# Shaping a minibinder against an OmpA-like domain

The target is an OmpA-like domain-containing protein from Janthinobacterium, and the sequence here may cover just one domain of it.

Target sequence: MQFIYTQLRRGFLGLFMLGLLAACQSTPETKPLFNAEQVATLTEQGFKQTDEGWELSFTDKLLFDFGASSLTAPSRAAIQKISAALLKVGISHMRVEGHTDNEGAEVLNNKLSLARANVVADAMGVVGIPRGNIVVKGLGMSKPVASNASKAGQAENRRVTVIVSAP

Starting binder, a helical minibinder of 63 residues: DDFFERDMFREMRRHGGDPDDLMARFNRMLAREAERRGDPEELADDEVMERLFRRFLREEARQ

Predicted complex (target, then binder):
Amino acid sequence: MQFIYTQLRRGFLGLFMLGLLAACQSTPETKPLFNAEQVATLTEQGFKQTDEGWELSFTDKLLFDFGASSLTAPSRAAIQKISAALLKVGISHMRVEGHTDNEGAEVLNNKLSLARANVVADAMGVVGIPRGNIVVKGLGMSKPVASNASKAGQAENRRVTVIVSAP
Amino acid sequence: DDFFERDMFREMRRHGGDPDDLMARFNRMLAREAERRGDPEELADDEVMERLFRRFLREEARQ
Repeated sequence: MQFIYTQLRRGFLGLFMLGLLAACQSTPETKPLFNAEQVATLTEQGFKQTDEGWELSFTDKLLFDFGASSLTAPSRAAIQKISAALLKVGISHMRVEGHTDNEGAEVLNNKLSLARANVVADAMGVVGIPRGNIVVKGLGMSKPVASNASKAGQAENRRVTVIVSAP
Repeated sequence: DDFFERDMFREMRRHGGDPDDLMARFNRMLAREAERRGDPEELADDEVMERLFRRFLREEARQ
């Protein structure tokens, strides 16, 4: 009997605390930045939450032909499809960041990463996202995500990242 | 108007061979030039960069 009473009392306190939280829903002034449909779309398109917002990365090898800053036809289509899905649910603001590995001159790596980020941003704009809503940065080698000590890690660092932090 | 988006990549593709290797060699040459000058911001000037790039391509064509 004592054991059953203890379990019921814990359950009652839990329900009371839940009731108190429901009554304290008076903090609704802090709406989520994204509604449920926007979150579902971001997730479906492969974005992941980070401390910078919702992020989706593409390696340069996936996006571009060898030695090019023009998108391959499949990559352009994929970016435009993702962008149309975002726009459909009212997401029209993003940042596009280009990145390189650690080889070569910092100044060229900054320019190269900026040029590639611009190409991605232009493709996103084709579906109707206002180009002025897309912030573009070339970050060169400053933010690696993998070890630059290996060819595989360097290939992962050569990437373009799309970041959504507000609709 | 963007030297990097239109001219540099187009010229590397036209040069022949592997464009990624050509870009890496140019990038290494620029790193040496930045170290020699001690002021890498000079190389951020598009006119300077274009001159260095055209010189690099001439030297590659002699090989």

The site on the target includes one loop running from F66 to S69, another from E103 to A105, and a helix carrying V107, L108, N109, K111, L112 and A115. Each trial mutates the working design, meaning the best binder so far, and is compared with it. All structures and changes in binding here are computed, and none has been confirmed by measurement.

## The first two helices and the target's loops

What happens to binding if we go with R13K? Very little, according to the prediction. The arginine, on the binder's first helix, only grazes the target's G67 and A68. Lysine keeps the positive charge and has no lasting contact, so there seems to be little at stake. We keep arginine.

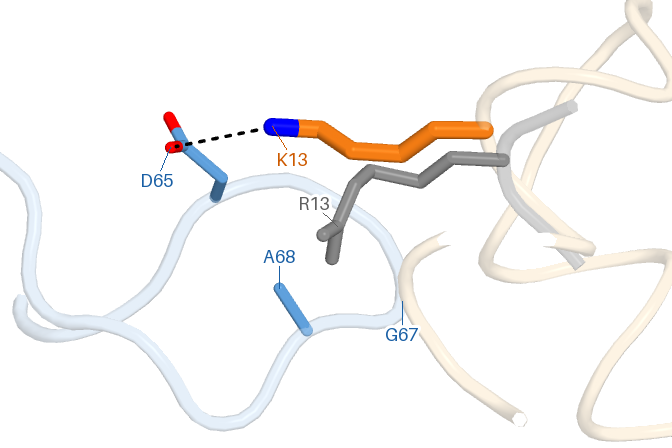
R13K near the target's D65, G67 and A68, with the old side chain gray, the new one orange and target residues blue. These views use one predicted model apiece and draw its polar contacts as dashes; the text follows the consensus of the predictions, so the two can differ.

Do F4K, N27A and A31V together cost us anything? Yes, predicted binding falls, and the complex cannot be modelled with confidence. The binder's F4 had rested on the target's L108 and K111, and its A31 on G104 and A105. Its N27 had hydrogen-bonded to the target's N109 and the backbone of E103 and A105, which alanine's side chain cannot do. That is a plausible cause, but the three mutations can't be separated, and all are dropped.

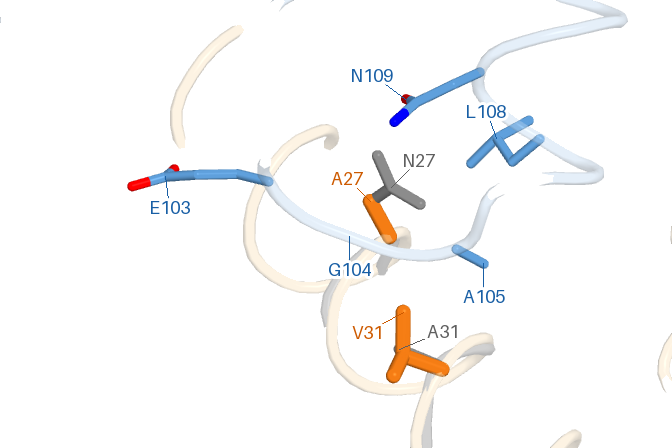
N27A and A31V laid onto the earlier pose, beside the target's E103, G104, A105, L108 and N109.

Does binding rise after N27Y alone? No, it is predicted to fall, again with no reliable placement on the target. Asparagine's compact amide can both donate and accept hydrogen bonds close to a loop's backbone. A tyrosine ring probably cannot fit the same space or supply the same bonds, so N27 stays.

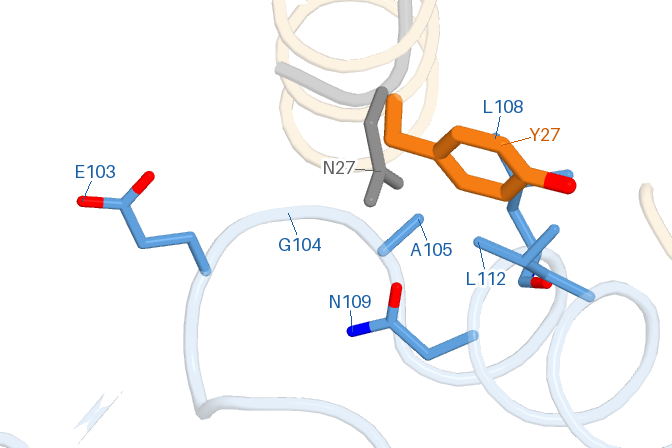
N27Y laid onto the earlier pose, beside the target's E103 to A105, L108, N109 and L112.

## Facing the target's helix

What if we go with F4L? Predicted binding improves. The phenylalanine on the first helix lay against the target's L108 and K111, while the smaller leucine makes no consistent contact in this model. The contacts don't explain the gain, but the ring appears dispensable. F4L enters the working design.

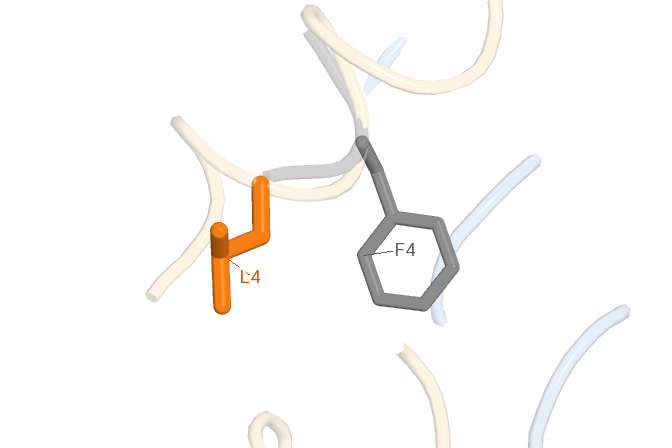
F4L, with the old binder laid onto the new pose and no target residue close enough to draw.

Is there a price for combining D1S, M23F and E35R? No, there is a large predicted gain. Binder positions 1 and 35 stay off the target before and after. On the second helix, M23 touched only the target's L112, whereas F23 covers both L108 and L112. The binder's L30 also reaches A105, though its P19 leaves G67.

A broad ring across two leucines is an appealing explanation, but M23F is not tested alone. All three mutations carry forward.

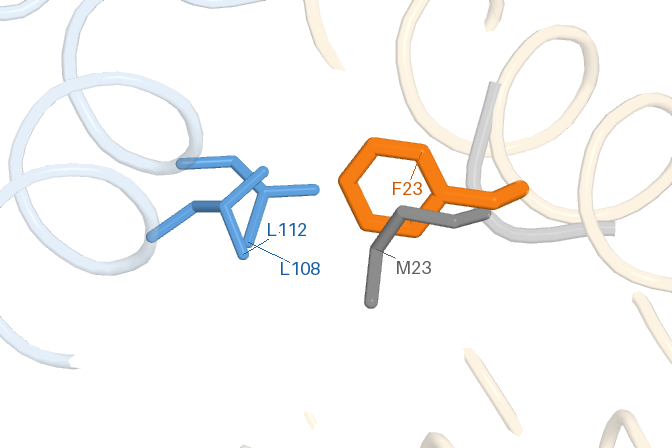
M23F beside the target's L108 and L112.

## Where the target's loop meets its helix

Does binding rise after F9M, R13S and D18V? No, the prediction drops sharply. In the working design, F9 spans the target's G67, A68, S69 and L112. Methionine retains only S69 and L112. The binder's S13 merely brushes S69, and V18 adds a contact with the target's F66. Losing the ring may matter most, though this trio can't establish that. None is kept.

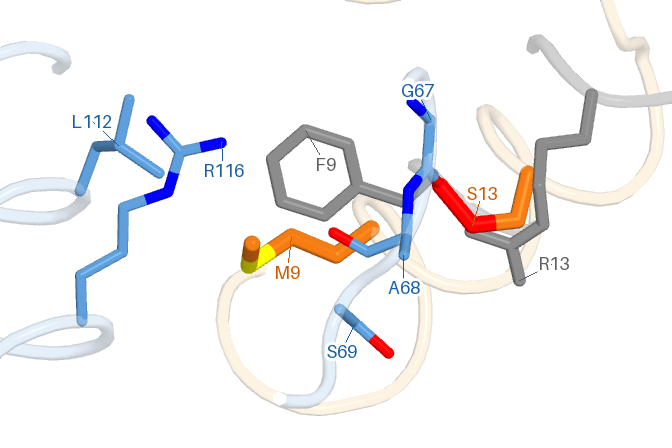
F9M and R13S with the target's G67, A68, S69, L112 and R116.

What happens with F9I on its own? Predicted binding gets much weaker. Isoleucine holds on to the target's G67, A68 and S69 but misses L112, roughly the reverse of methionine. This suggests that being hydrophobic is not enough, and that the side chain needs the breadth to touch loop and helix at once. F9 stays.

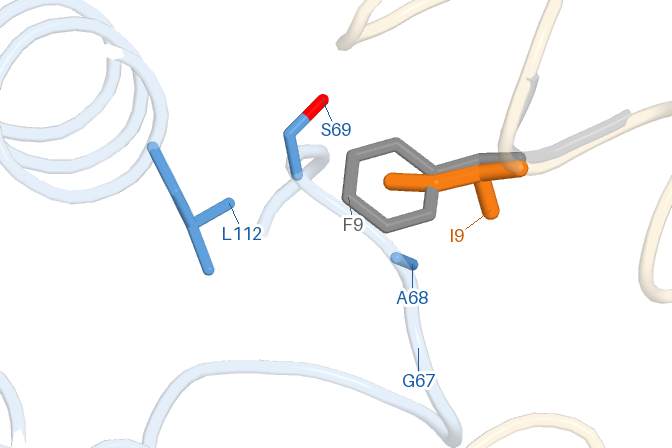
F9I with the target's G67, A68, S69 and L112.

Do F9L, L43V and A44Q cost us binding? Yes, the predicted loss is large, and no dependable bound structure emerges. On the binder's third helix, L43 had skimmed the target's V107, and A44's backbone had hydrogen-bonded to K111. The result fits a need for the ring at position 9, though either of the other mutations could contribute. We discard the set.

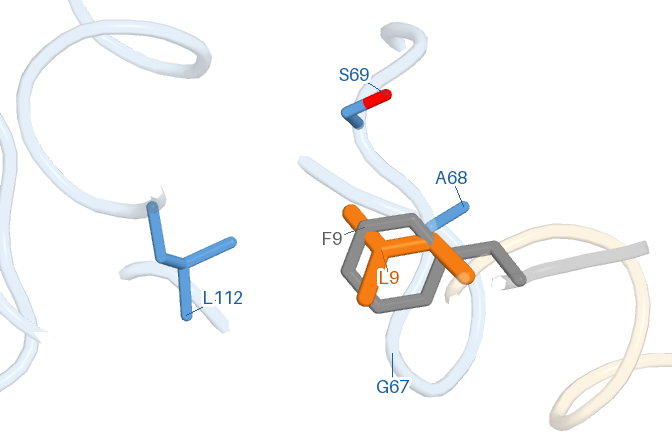
F9L with the target's G67, A68, S69 and L112.

## Around L108, F66 and V107 on the target

Does binding rise after F26K? No, it is predicted to fall steeply, and the binder's position becomes uncertain. F26 sits on the second helix against the target's L108. Lysine would put a charge into that greasy contact and might also unsettle the binder's own core. We keep the phenylalanine.

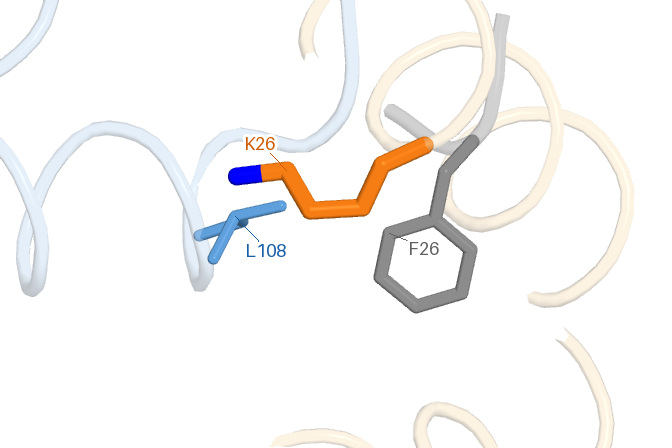
F26K laid onto the earlier pose, beside the target's L108.

What does R13E do to binding? It is roughly unchanged in the prediction. The arginine just brushed the target's A68, while glutamate leans on F66. The binder's F9, M12 and F23 also reach F66, and its L30 loses A105. With both lysine and glutamate tolerated, the sign of the charge here seems unimportant. R13 remains.

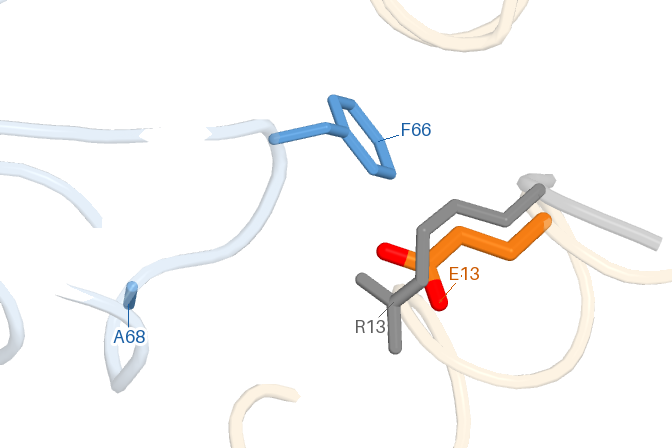
R13E near the target's F66 and A68.

Does A44W cost us anything? Yes, a great deal of predicted binding. Tryptophan preserves the backbone hydrogen bond to the target's K111 and adds contacts with V107 and N110. Elsewhere, however, the binder's L30 loses A105 and its M49 loses L108. The bulky ring may be nudging neighboring helices out of place, so alanine stays.

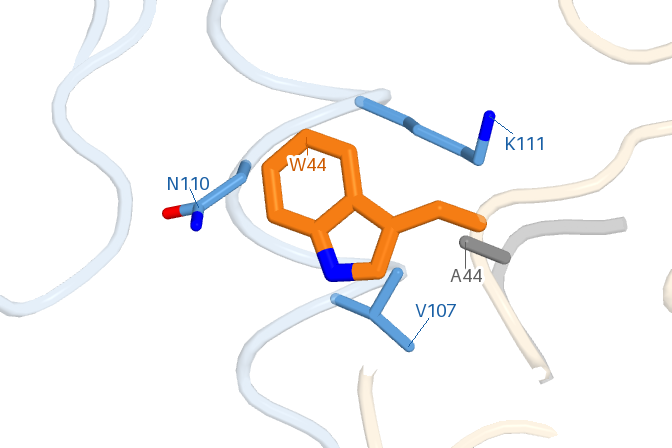
A44W against the target's V107, N110 and K111.

## In and behind the face that meets F66 and G67

Does binding rise after M12L? Yes, the model says it does. Neither side chain at this first-helix position consistently touches the target. Yet the binder's L4 now reaches L112, P19 regains G67, and R13 hydrogen-bonds to the backbone of G67. Leucine is less flexible than methionine and may help seat the helix, which would be an indirect benefit. M12L joins the working design.

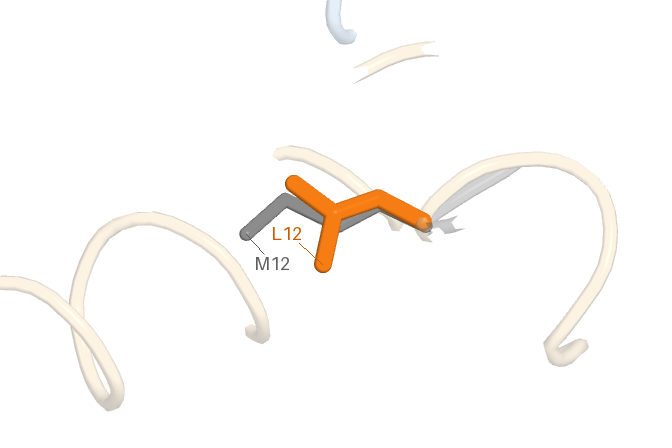
M12L, with no target residue close enough to draw.

What happens if we go with L22S? Predicted binding gets weaker. This second-helix position stays clear of the target with either residue, but the nearby P19 loses its hold on the target's F66. Leucine may support this end of the helix in a way that small, polar serine cannot. We keep L22.

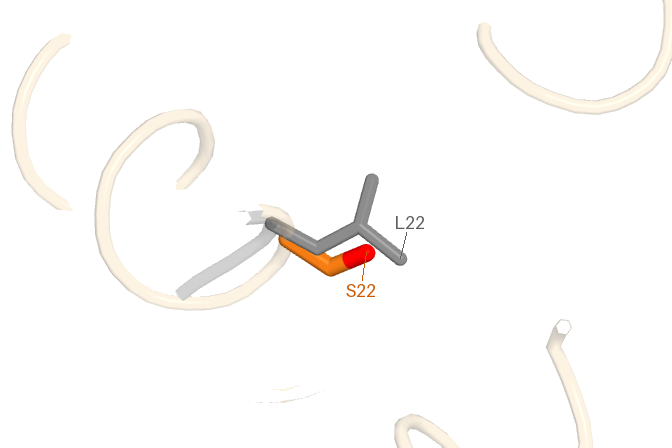
L22S, with no target residue near enough to show.

## The third helix and the start of the second

Is any binding lost with E42A? No, it holds about steady in the prediction. Neither glutamate nor alanine at this third-helix position engages the target, so removing the charge has little apparent effect. The working design keeps E42.

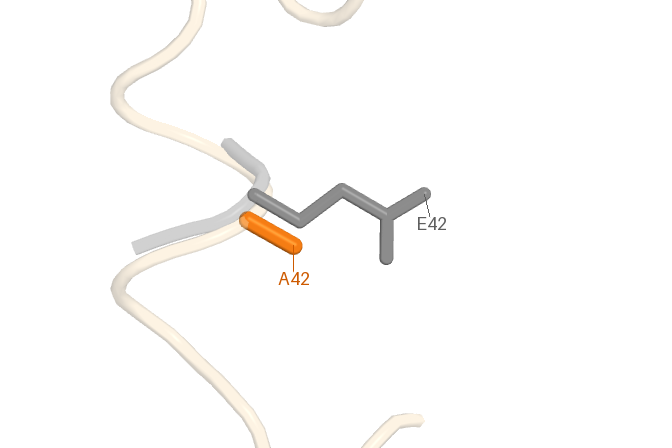
E42A, with no target residue within drawing range.

Does binding rise after P19L? No, the computed drop is large. Proline, at the start of the second helix, nestles against the target's F66 and G67. Leucine keeps only F66, and the hydrogen bond from the binder's R13 to G67 disappears. Proline's rigid ring suits the start of a helix and probably shapes this corner to fit the loop. P19 stays.

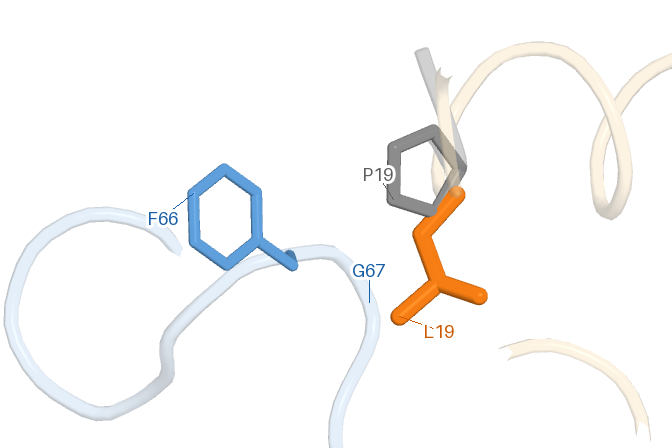
P19L beside the target's F66 and G67.

What about E41Q? Predicted binding is much the same. The glutamate on the third helix has no regular contact with the target, and its neutral counterpart only glances off V107. Like position 42, this looks like a peripheral spot, and we leave it as it was.

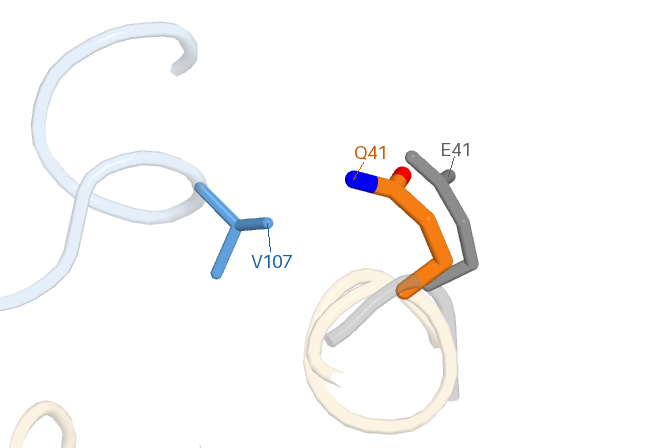
E41Q near the target's V107.

## Along the target's helix and its flanking loops

Do F9H, F23L and N27Q cost us binding? Yes, heavily in the prediction, which offers no trustworthy docked arrangement. Histidine makes the ring bridging the target's loop and L112 smaller and more polar. Leucine shrinks the side chain covering L108 and L112. Glutamine keeps the amide that bonded to E103, A105 and N109, but on a longer tether. Any of these could be responsible, and none carries forward.

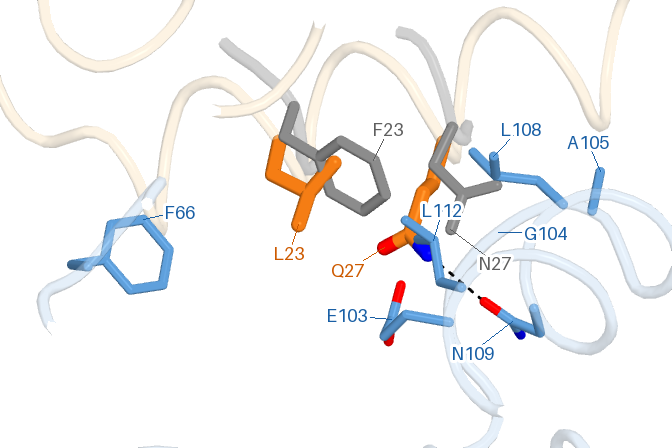
N27Q and F23L with the target's F66, E103 to A105, L108, N109 and L112.

Does binding rise after R10P? Yes, it is predicted to rise, even though proline often disrupts helices. Position 10, in the first helix, has no sustained target contact before or after.

The changes come elsewhere. The binder's E5 trades its contact with the target's A115 for a hydrogen bond to S69, L12 reaches G67, and A44 meets V107. Meanwhile L4 leaves L112, and R13 loses its bond to G67. Proline may bend or reseat the helix, though the contacts don't prove it. R10P goes into the working design.

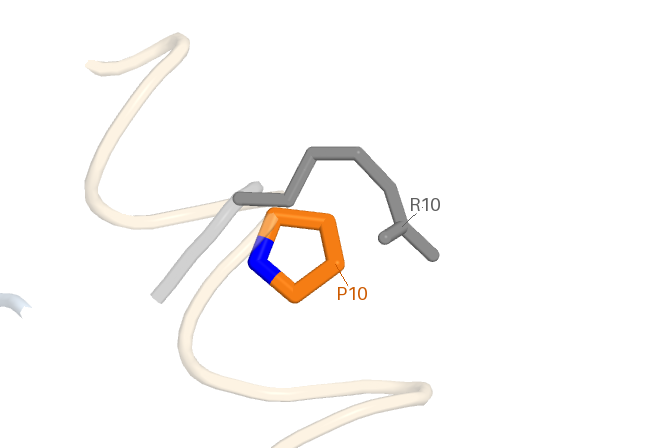
R10P, with no target residue close enough to draw.

What happens if we go with D46W? Predicted binding weakens. The aspartate on the fourth helix forms a salt bridge with the target's K111, and tryptophan can only lie against that lysine. The binder's L4, R13 and M49 pick up contacts, while L12 and A44 lose those with G67 and V107. The charge pairing appears to be worth more than the added bulk, so D46 stays.

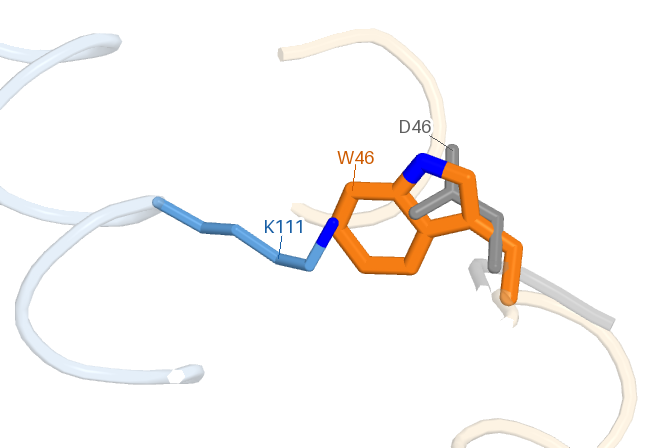
D46W beside the target's K111.

## What this target wants from a binder

The best design overall carries D1S, F4L, R10P, M12L, M23F and E35R. It is predicted to bind far better than the starting binder, with a confidently modelled interface.

Final sequence: SDFLERDMFPELRRHGGDPDDLFARFNRMLAREARRRGDPEELADDEVMERLFRRFLREEARQ

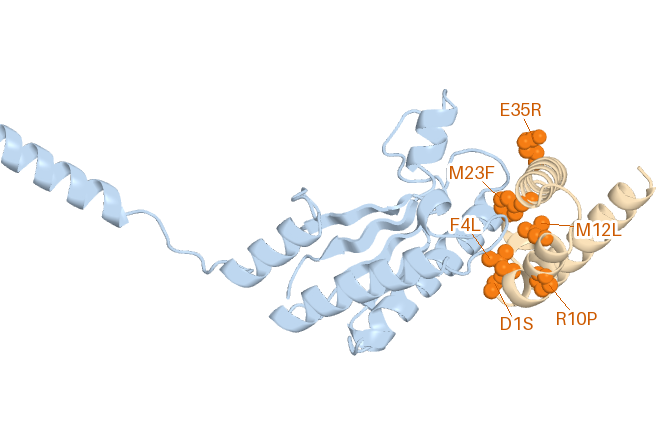
The final complex, with the target pale blue, the binder pale orange and side chains that differ from the start as orange spheres.

The predictions favor a hydrophobic face over the target's L108 and L112. On the binder, that means phenylalanine at 9 to bridge L112 and the G67 to S69 loop, and phenylalanine at 26 against L108. F23 covers both leucines and L30 adds to the patch, although neither is tested alone.

Around that face, the models favor well-placed polar groups: N27 for the target's N109 and the backbone of E103 and A105, and D46 for K111. The binder's D20 also bonds to the backbone of G67, but is never varied. Proline suits position 19 beside the target's F66, and small alanine suits position 44. Residues with little direct contact matter too, with leucine preferred at 4, 12 and 22 and proline at 10. The swaps tried at 13, 41 and 42 make little difference.

The predictions argue against giving up the ring at 9, putting lysine at 26, or replacing P19 or L22 with the residues tried. They also disfavor large aromatics at 27, 44 and 46, where extra bulk seems a poor trade for a close fit, a hydrogen bond or a salt bridge.